Mutations in a minibinder designed against Allomuricauda gamma-glutamylcyclotransferase

The surface covered by the binder on its target, gamma-glutamylcyclotransferase from Allomuricauda, was a patch of helices and loops in which tyrosines and aliphatic side chains lay beside a few polar and charged groups. Nothing was measured: all structures and outcomes were computed predictions.

Target sequence: MPTVYVPMPKNCFPISLWPSGQNSKSSVNKFPNPLAYLFTYGTLQDLQVQQYVFGRILDGQPDFLLGFKKMENAVYGRYSLVIQTGKIEDKVEGKVYEVSEIDLKKADIYETSAYSRKIFPLESGLKAWVYVENSK

Starting binder, 71 residues: DDEEFRLKLLRAAMFSLGRAESPELRRLLRRLRRAILRGASRREVRRAAERAARVPGAPPIDVVLRQHQHF

Backbone model:
């Protein structure tokens, strides 16, 4: 048990069975598929976009993508918003979210075919999907 | 396909809003974003996108419209 006292649930909603345990971010009690992480530094951080794309607002945690530099002059569809530099001092601020495979499929549509996702380590130690421009 | 069109337009609108220098373009992009987010008809969404695409500085919107002009 954490400290002996933990703030009790206010009204014990039917979906909140006890003070600890699984907090479902969707109708699925526990993710039947492995939990995945998505890191984004762009418009997927917008709560209205999240509501539209995922059907809900996601609980994001601040984090940094290591070895990348943000490009402020990026042109839609032609330049990556970030480039991989490989330098440990380069990092991009963003947020990481717990996502399902279904969420990732929706994000794939949103981010367009000019980008694909790959797994990269974050400053926190998490490994997350990140959308990067397709190599050409 | 209608879903894909709307998602691509939303991304283009959000990206363009972060870079828009013109108050006119910002207003048109906000209208486009609102139309998409509220679930407006395809015709209404396309019209809002076309209006935004006529203002200089919104090339991402025009790209999406060209990609879907035959659907």
């Amino acid at each position: 048990m954490p400290t002996v006292y933990v703030p009790m649930p206010k009204n014990c909603f039917p979906i909140s069975l006890w003070p600890s345990g699984q907090n479902s971010k969707s109708s699925v009690n526990k993710f039947p598929n492995p939990l995945a992480y998505l890191f984004t530094y762009g418009t997927l951080q917008d709560l209205q976009v999240q509501q539209y794309v995922f059907g809900r607002i996601l609980d994001g945690q601040p984090d940094f993508l290591l070895g990348f530099k943000k490009m402020e002059n990026a042109v839609y569809g032609r330049y990556s918003l970030v480039i991989q530099t490989g330098k440990i001092e380069d990092k991009v601020e963003g947020k990481v979210y717990e996502v399902s495979e279904i969420d990732l499929k929706k994000a794939d549509i949103y981010e367009t075919s000019a980008y694909s996702r790959k797994i990269f380590p974050l400053e926190s130690g998490l490994k997350a999907w990140v959308y990067v421009e397709n190599s050409k | 396909d209608d879903e894909e069109f709307r998602l691509k337009l939303l991304r283009a609108a959000m990206f363009s809003l972060g870079r828009a220098e013109s108050p006119e373009l910002r207003r048109l992009l906000r209208r486009l974003r609102r139309a998409i987010l509220r679930g407006a008809s395809r015709r209404e969404v396309r019209r809002a996108a076309e209006r935004a695409a006529r203002v200089p500085g919104a090339p991402p919107i025009d790209v999406v419209l060209r990609q879907h002009q035959h659907f």

The binder's first helix made most of the initial contacts, with support from its second and fourth helices. Each candidate was made from, and compared with, the best design so far, called the template. All mutations were in the binder.

1. Arg6 to Leu, Lys8 to Arg and Leu37 to Asp were combined. Arg6 had grazed target Tyr52, Lys8 had brushed target Ile109 and Thr112, and Leu37 had rested on target Gln48 and Tyr52. The candidate's predicted affinity was far lower than the template's. It could not be placed reliably on the target. A carboxylate at a nonpolar contact may have been costly, although no mutation was isolated.

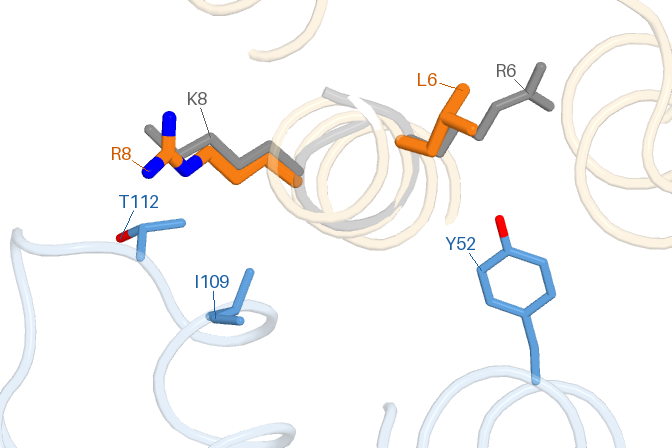
Lys8 to Arg and Arg6 to Leu are overlaid on the template's pose, with old side chains in gray, new ones in orange, and target Tyr52, Ile109 and Thr112 in blue. These views use one predicted model apiece and draw its polar contacts as dashes; some don't hold up in repeat predictions, and the text doesn't count them.

2. This candidate carried Arg11 to Ile, Leu37 to Tyr and Pro60 to Met. Arg11 had touched target Tyr110 and formed a salt bridge with target Glu111, Leu37 had met target Gln48 and Tyr52, and Pro60 had met target Tyr76. The computed effect on binding was strongly negative. No dependable complex emerged to show which change was responsible.

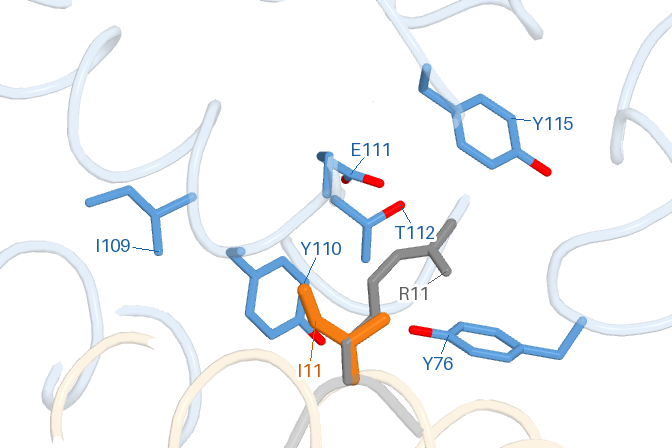
Arg11 to Ile is overlaid on the template's pose near target Tyr110, Glu111 and Thr112.

3. Leu7 to Phe, Phe15 to Leu and Leu37 to Ile were made together. Leu7 had contacted target Tyr52, Val53 and Ile109; Phe15, target Val75, Tyr76 and Leu81; and Leu37, target Gln48 and Tyr52. The mutations left a much stronger predicted binder, which became the template. In a shifted pose, Phe7 added target Lys106 and Tyr110 to the leucine's partners, Leu15 met target Thr43 and Tyr79, and Ile37 kept only target Gln48. Binder Glu3 gained a salt bridge with target Lys106, and binder Lys8 hydrogen-bonded to the target backbone at Ile109 and Glu111. The ring at position 7 may have filled its hydrophobic site more fully, but its share of the gain was unresolved.

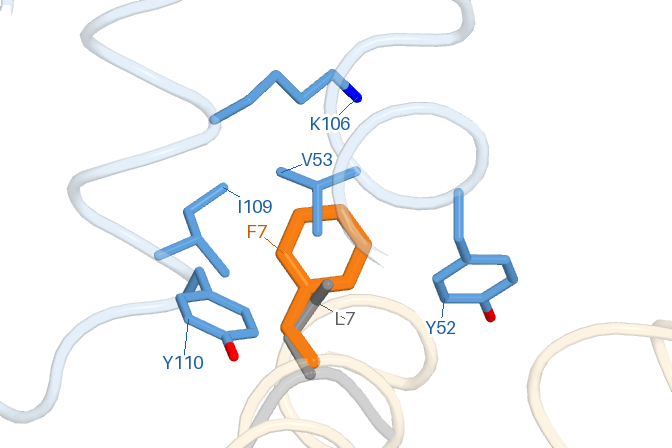
Leu7 to Phe is shown among target Tyr52, Val53, Lys106, Ile109 and Tyr110.

4. Ile37 to Phe changed a second-helix residue that had touched only target Gln48. The sequence containing it was predicted to bind more tightly and was carried forward. Phe37 lay against target Gln48, Val49 and Tyr52, suggesting that a broad, flat ring covered nonpolar surface beyond the reach of the shorter, branched isoleucine.

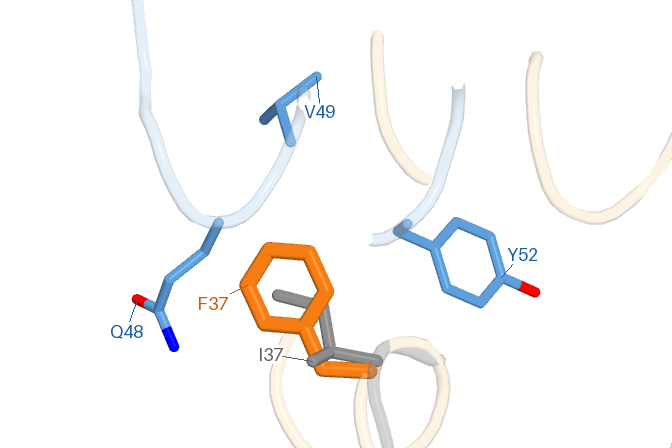
Ile37 to Phe is shown beside target Gln48, Val49 and Tyr52.

5. Phe7 to Leu restored the original residue where the ring had contacted target Tyr52, Val53, Lys106, Ile109 and Tyr110. The candidate was expected to bind far less avidly than the template. Leu7 no longer reached target Val53 or Lys106. Binder Glu3 lost its salt bridge and binder Lys8 its hydrogen bonds, although binder Arg11 picked up target Tyr115. In this template, the ring apparently both filled the site and held nearby polar groups in register.

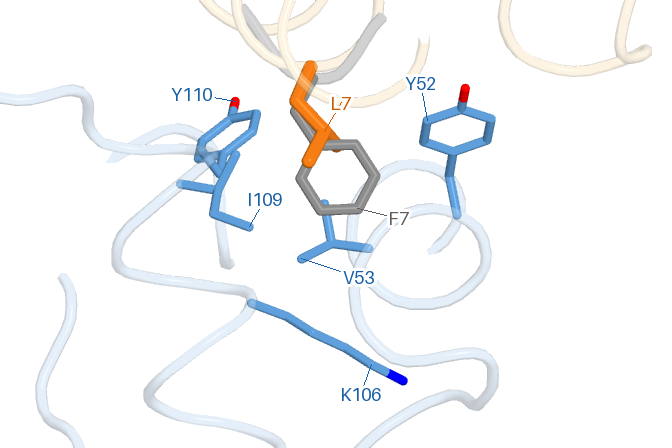
Phe7 to Leu is shown with target Tyr52, Val53, Lys106, Ile109 and Tyr110.

6. Glu4 to Lys, Arg6 to Ser and Arg19 to Leu all fell in the first helix. Glu4 had leaned on target Ile109 and Arg6 on target Tyr52, while Arg19 had hydrogen-bonded to the backbone of target Val75. Modelled affinity was much lower than the template's, and the binder's position was uncertain. Reversing one charge while removing two arginines may have disturbed both ends of the helix.

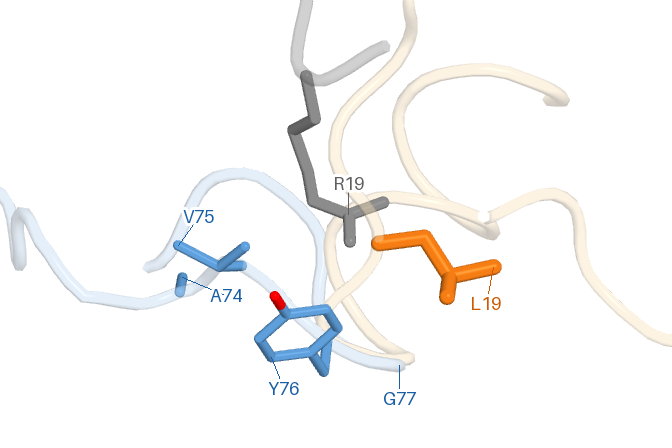
Arg19 to Leu is overlaid on the template's pose near target Ala74, Val75, Tyr76 and Gly77.

7. Arg6 to Trp alone replaced a side chain lying against target Tyr52. Its predicted effect on binding was strongly negative. Trp6 still met that tyrosine, and binder Glu3 settled against target Lys106, but binder Lys8 lost its hydrogen bonds to the target backbone and binder Leu15 left target Thr43. The rigid indole perhaps nudged the helix out of a position that flexible arginine allowed.

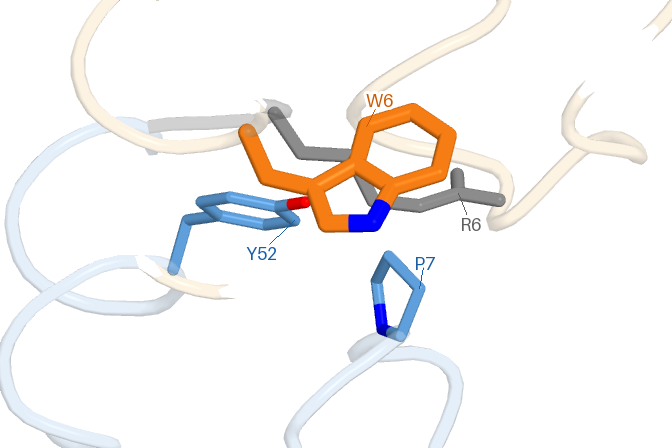
Arg6 to Trp is shown near target Pro7 and Tyr52, with the template overlaid on the candidate's pose.

8. Arg6 to Ile, Arg11 to Ile and Phe37 to Leu were combined. Arg6 had touched target Tyr52; Arg11, target Tyr110, Thr112 and its salt-bridge partner Glu111; and Phe37, target Gln48, Val49 and Tyr52. This sequence was computed to bind far more loosely, with no well-defined pose. Beta-branched isoleucines may have fitted poorly in the first helix, and leucine offered less surface than the ring, but these effects could not be separated.

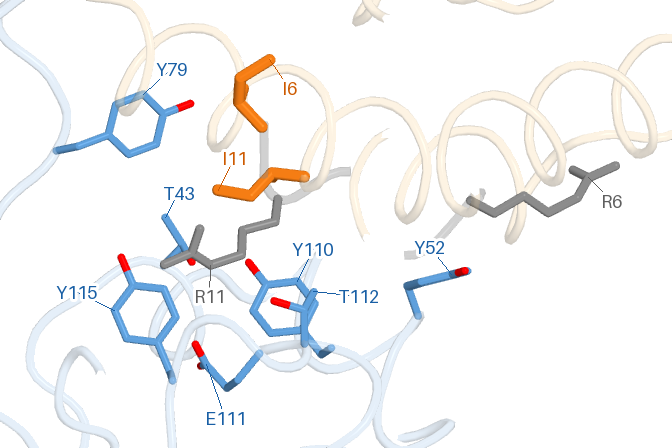
Arg11 to Ile and Arg6 to Ile are shown with target Tyr52, Tyr110, Glu111 and Thr112.

9. This candidate carried Arg6 to Leu, Phe7 to Glu and Leu15 to Ala. Arg6 had met target Tyr52, Phe7 had filled the site around target Val53 and Ile109, and Leu15 had met target Thr43 and Tyr79. It was expected to bind much less avidly than the template. No trustworthy arrangement was found, plausibly because a charge entered a hydrophobic site while alanine removed packing farther along the helix.

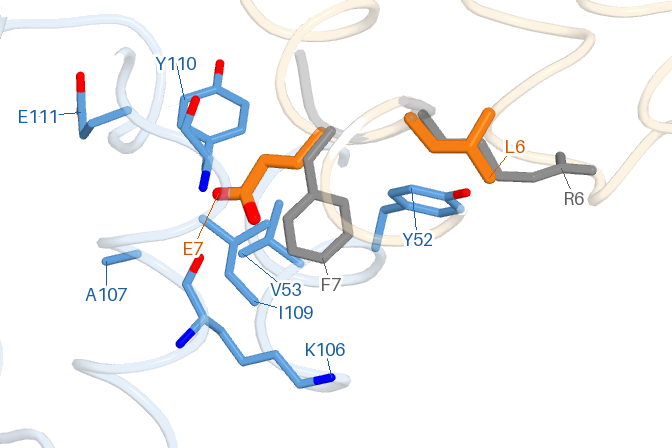
Phe7 to Glu and Arg6 to Leu are overlaid on the template's pose near target Tyr52, Val53, Ile109 and Tyr110.

10. Arg19 to Gln altered the residue hydrogen-bonded to the backbone of target Val75. Predicted affinity was about the same, and the template was retained. Gln19 only skimmed target Ala74, so the hydrogen bond seemingly contributed little, as is common for exposed bonds that compete with water.

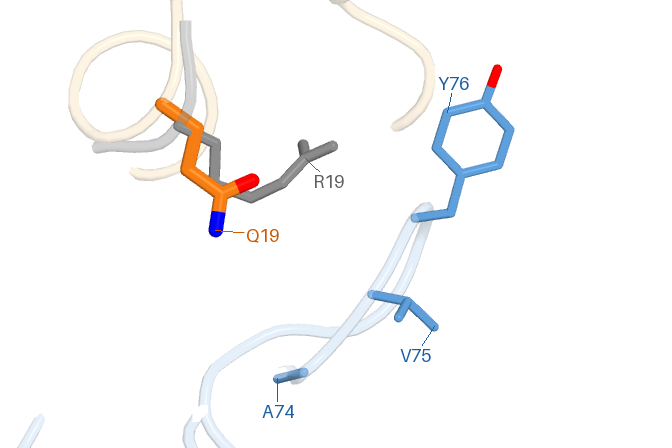
Arg19 to Gln is shown beside target Ala74, Val75 and Tyr76.

11. Phe7 to Arg, Met14 to Arg and Glu21 to Asp were made together. Phe7 had occupied the site around target Val53 and Ile109, and Met14 had rested on target Thr43, Asp46 and Val49; Glu21, in a loop, had no consistent partner on the target. The modelled effect on binding was strongly negative, and the complex was poorly defined. The cost of burying two charged groups was a likely cause.

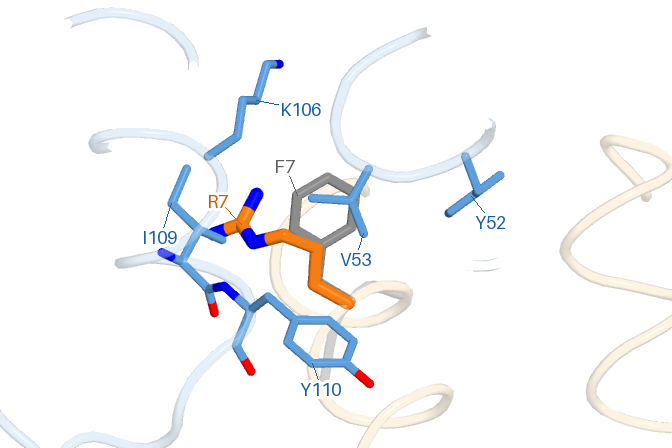
Phe7 to Arg is overlaid on the template's pose among target Tyr52, Val53, Lys106, Ile109 and Tyr110.

12. Pro60 to Arg changed a fourth-helix residue that had touched target Tyr79. It left a binder predicted to be about equally good, and was not adopted. Arg60 made no lasting contact, and binder Leu15 also parted from target Tyr79, suggesting that packing against this loop tyrosine was dispensable.

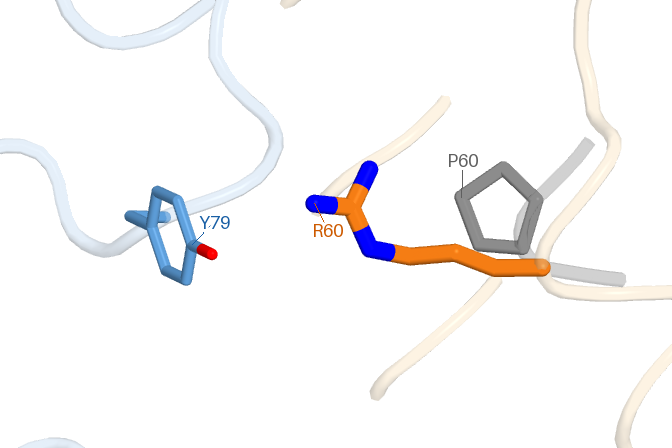
Pro60 to Arg is shown with target Tyr79.

13. Phe7 to Trp, Arg11 to Tyr and Met14 to Gln spanned successive turns of the first helix. Phe7 had filled the site around target Val53 and Ile109, Arg11 had paired with target Glu111, and Met14 had met target Thr43, Asp46 and Val49. The sequence was predicted to bind far more loosely and could not be positioned with confidence. Two bulkier rings may have crowded the interface, while glutamine made it more polar.

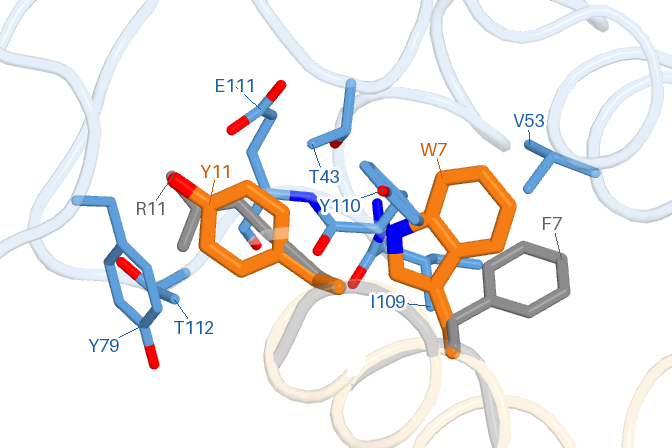
Phe7 to Trp and Arg11 to Tyr are overlaid on the template's pose near target Val53, Ile109, Tyr110 and Glu111.

14. Leu10 to Val, Leu15 to Val and Phe37 to Met were combined. Leu10 had contacted target Val49, Tyr52 and Tyr110; Leu15, target Thr43 and Tyr79; and Phe37, target Gln48, Val49 and Tyr52. The candidate was expected to bind far less avidly than the template, and its contacts were unresolved. Because every replacement was nonpolar, reach, shape or valine's weak helix preference probably mattered.

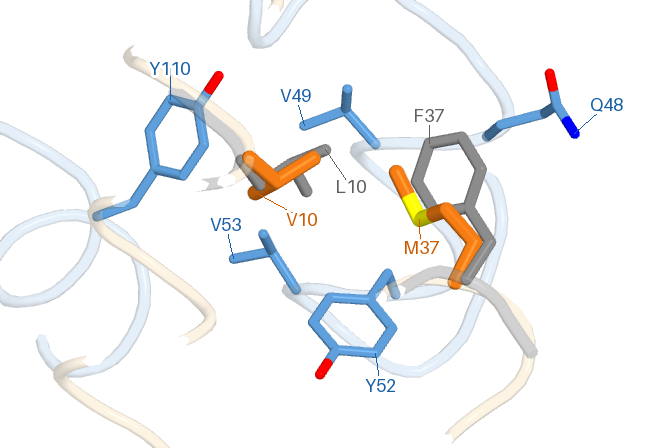
Phe37 to Met and Leu10 to Val are overlaid on the template's pose near target Gln48, Val49, Tyr52 and Tyr110.

15. Phe37 to Asn replaced the ring lying on target Gln48, Val49 and Tyr52. Computed affinity was far below the template's. This single change left the binder without a reliable pose, presumably because a short, polar amide could not cover the largely nonpolar patch.

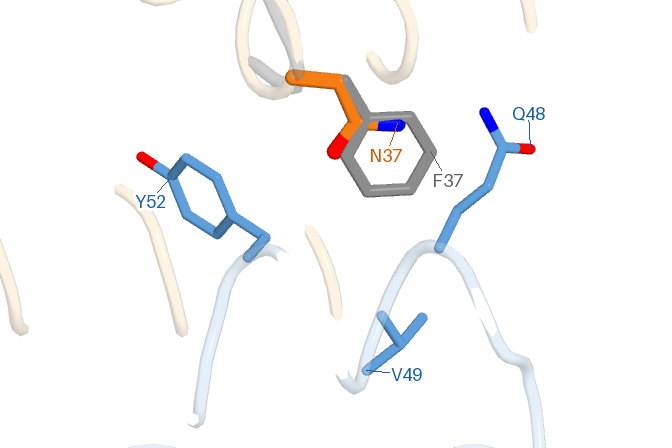
Phe37 to Asn is overlaid on the template's pose beside target Gln48, Val49 and Tyr52.

16. This candidate carried Phe7 to Leu, Leu15 to Phe and Arg19 to Tyr. Phe7 had spanned the site from target Tyr52 to Lys106, Leu15 had touched target Thr43 and Tyr79, and Arg19 had bonded to the backbone of target Val75. The predicted effect on binding was negative. Leu7 lost target Lys106, Phe15 kept only target Tyr79, and the polar bonds of binder Glu3 and Lys8 disappeared. Tyr19 lay along target Tyr76, Gly77, Arg78 and Tyr79, but this packing apparently did not make up for the losses.

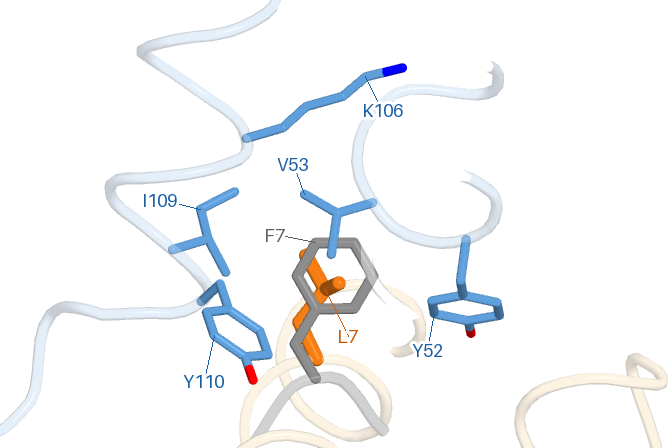
Phe7 to Leu is shown among target Tyr52, Val53, Lys106, Ile109 and Tyr110.

17. Phe7 to Leu, Arg11 to Gly and Arg34 to Ser were made together. Phe7 had contacted target Tyr52, Val53, Lys106, Ile109 and Tyr110, and Arg11 had met target Tyr110, Thr112 and its salt-bridge partner Glu111; Arg34, in the second helix, had made no persistent target contact. The mutations left a stronger predicted binder, which became the template. The pose shifted, with Leu7 on target Tyr52, Val53 and Ile109, Gly11 grazing target Tyr110, and binder Met14 newly resting on that tyrosine. Binder Glu3 lost its salt bridge, and target Ile109 lost its contact with binder Glu4 and its hydrogen bond from binder Lys8. Removing the side chain at position 11 may have let the helix settle where leucine sufficed, although none of these mutations could be credited alone.

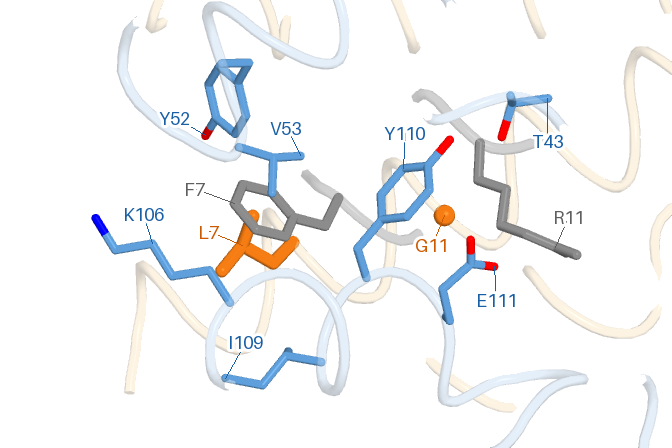
Phe7 to Leu and Arg11 to Gly are shown with target Tyr52, Val53, Ile109, Tyr110 and Glu111.

Candidate 17 was the best design overall: DDEEFRLKLLGAAMLSLGRAESPELRRLLRRLRSAIFRGASRREVRRAAERAARVPGAPPIDVVLRQHQHF

It differed from the start by Arg11 to Gly, Phe15 to Leu, Arg34 to Ser and Leu37 to Phe, and was predicted to bind far better, through a confidently modelled interface. In that complex, binder Lys8 touched target Thr112, binder Leu15 met target Tyr115, and binder Arg19 lay on target Tyr79 and formed a salt bridge with target Glu133.

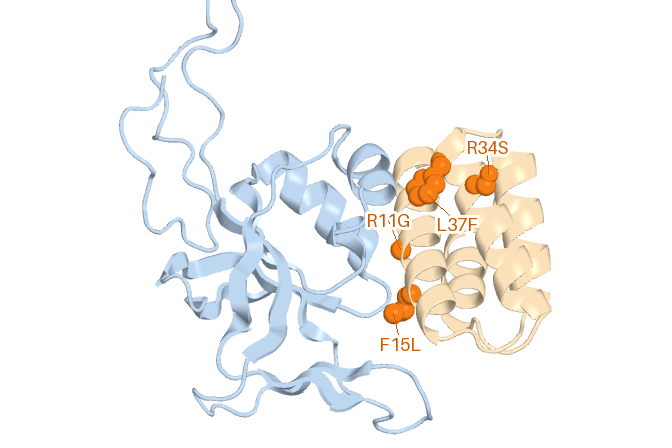
The final complex is shown with the target in pale blue, the binder in pale orange, and side chains that differ from the start as orange spheres.

The predictions favored a nonpolar face, built from binder positions 7, 10, 14, 36 and 37, over target Val49, Tyr52, Val53, Ile109 and Tyr110. Phenylalanine at 37 had the clearest support, outperforming both isoleucine and asparagine in single mutations. Position 7 depended on context: phenylalanine was preferred alongside Arg11, whereas leucine served with Gly11 and Ser34. The best binder also had Leu10, Met14, Leu15 and Ile36, none of them tested individually, and kept Arg6 against target Tyr52. Every candidate lacking that arginine fared far worse, though only tryptophan was tried alone. Binder positions 19 and 60 each tolerated a substitution, and the salt bridges to target Lys106 and Glu111 were not essential. The predictions disfavored a small polar residue at 37 and a bulky ring at 6 and, on the weaker evidence of combined mutations, charges at 7, 14 or 37, valine at 10 and 15, and isoleucine or tyrosine at 11.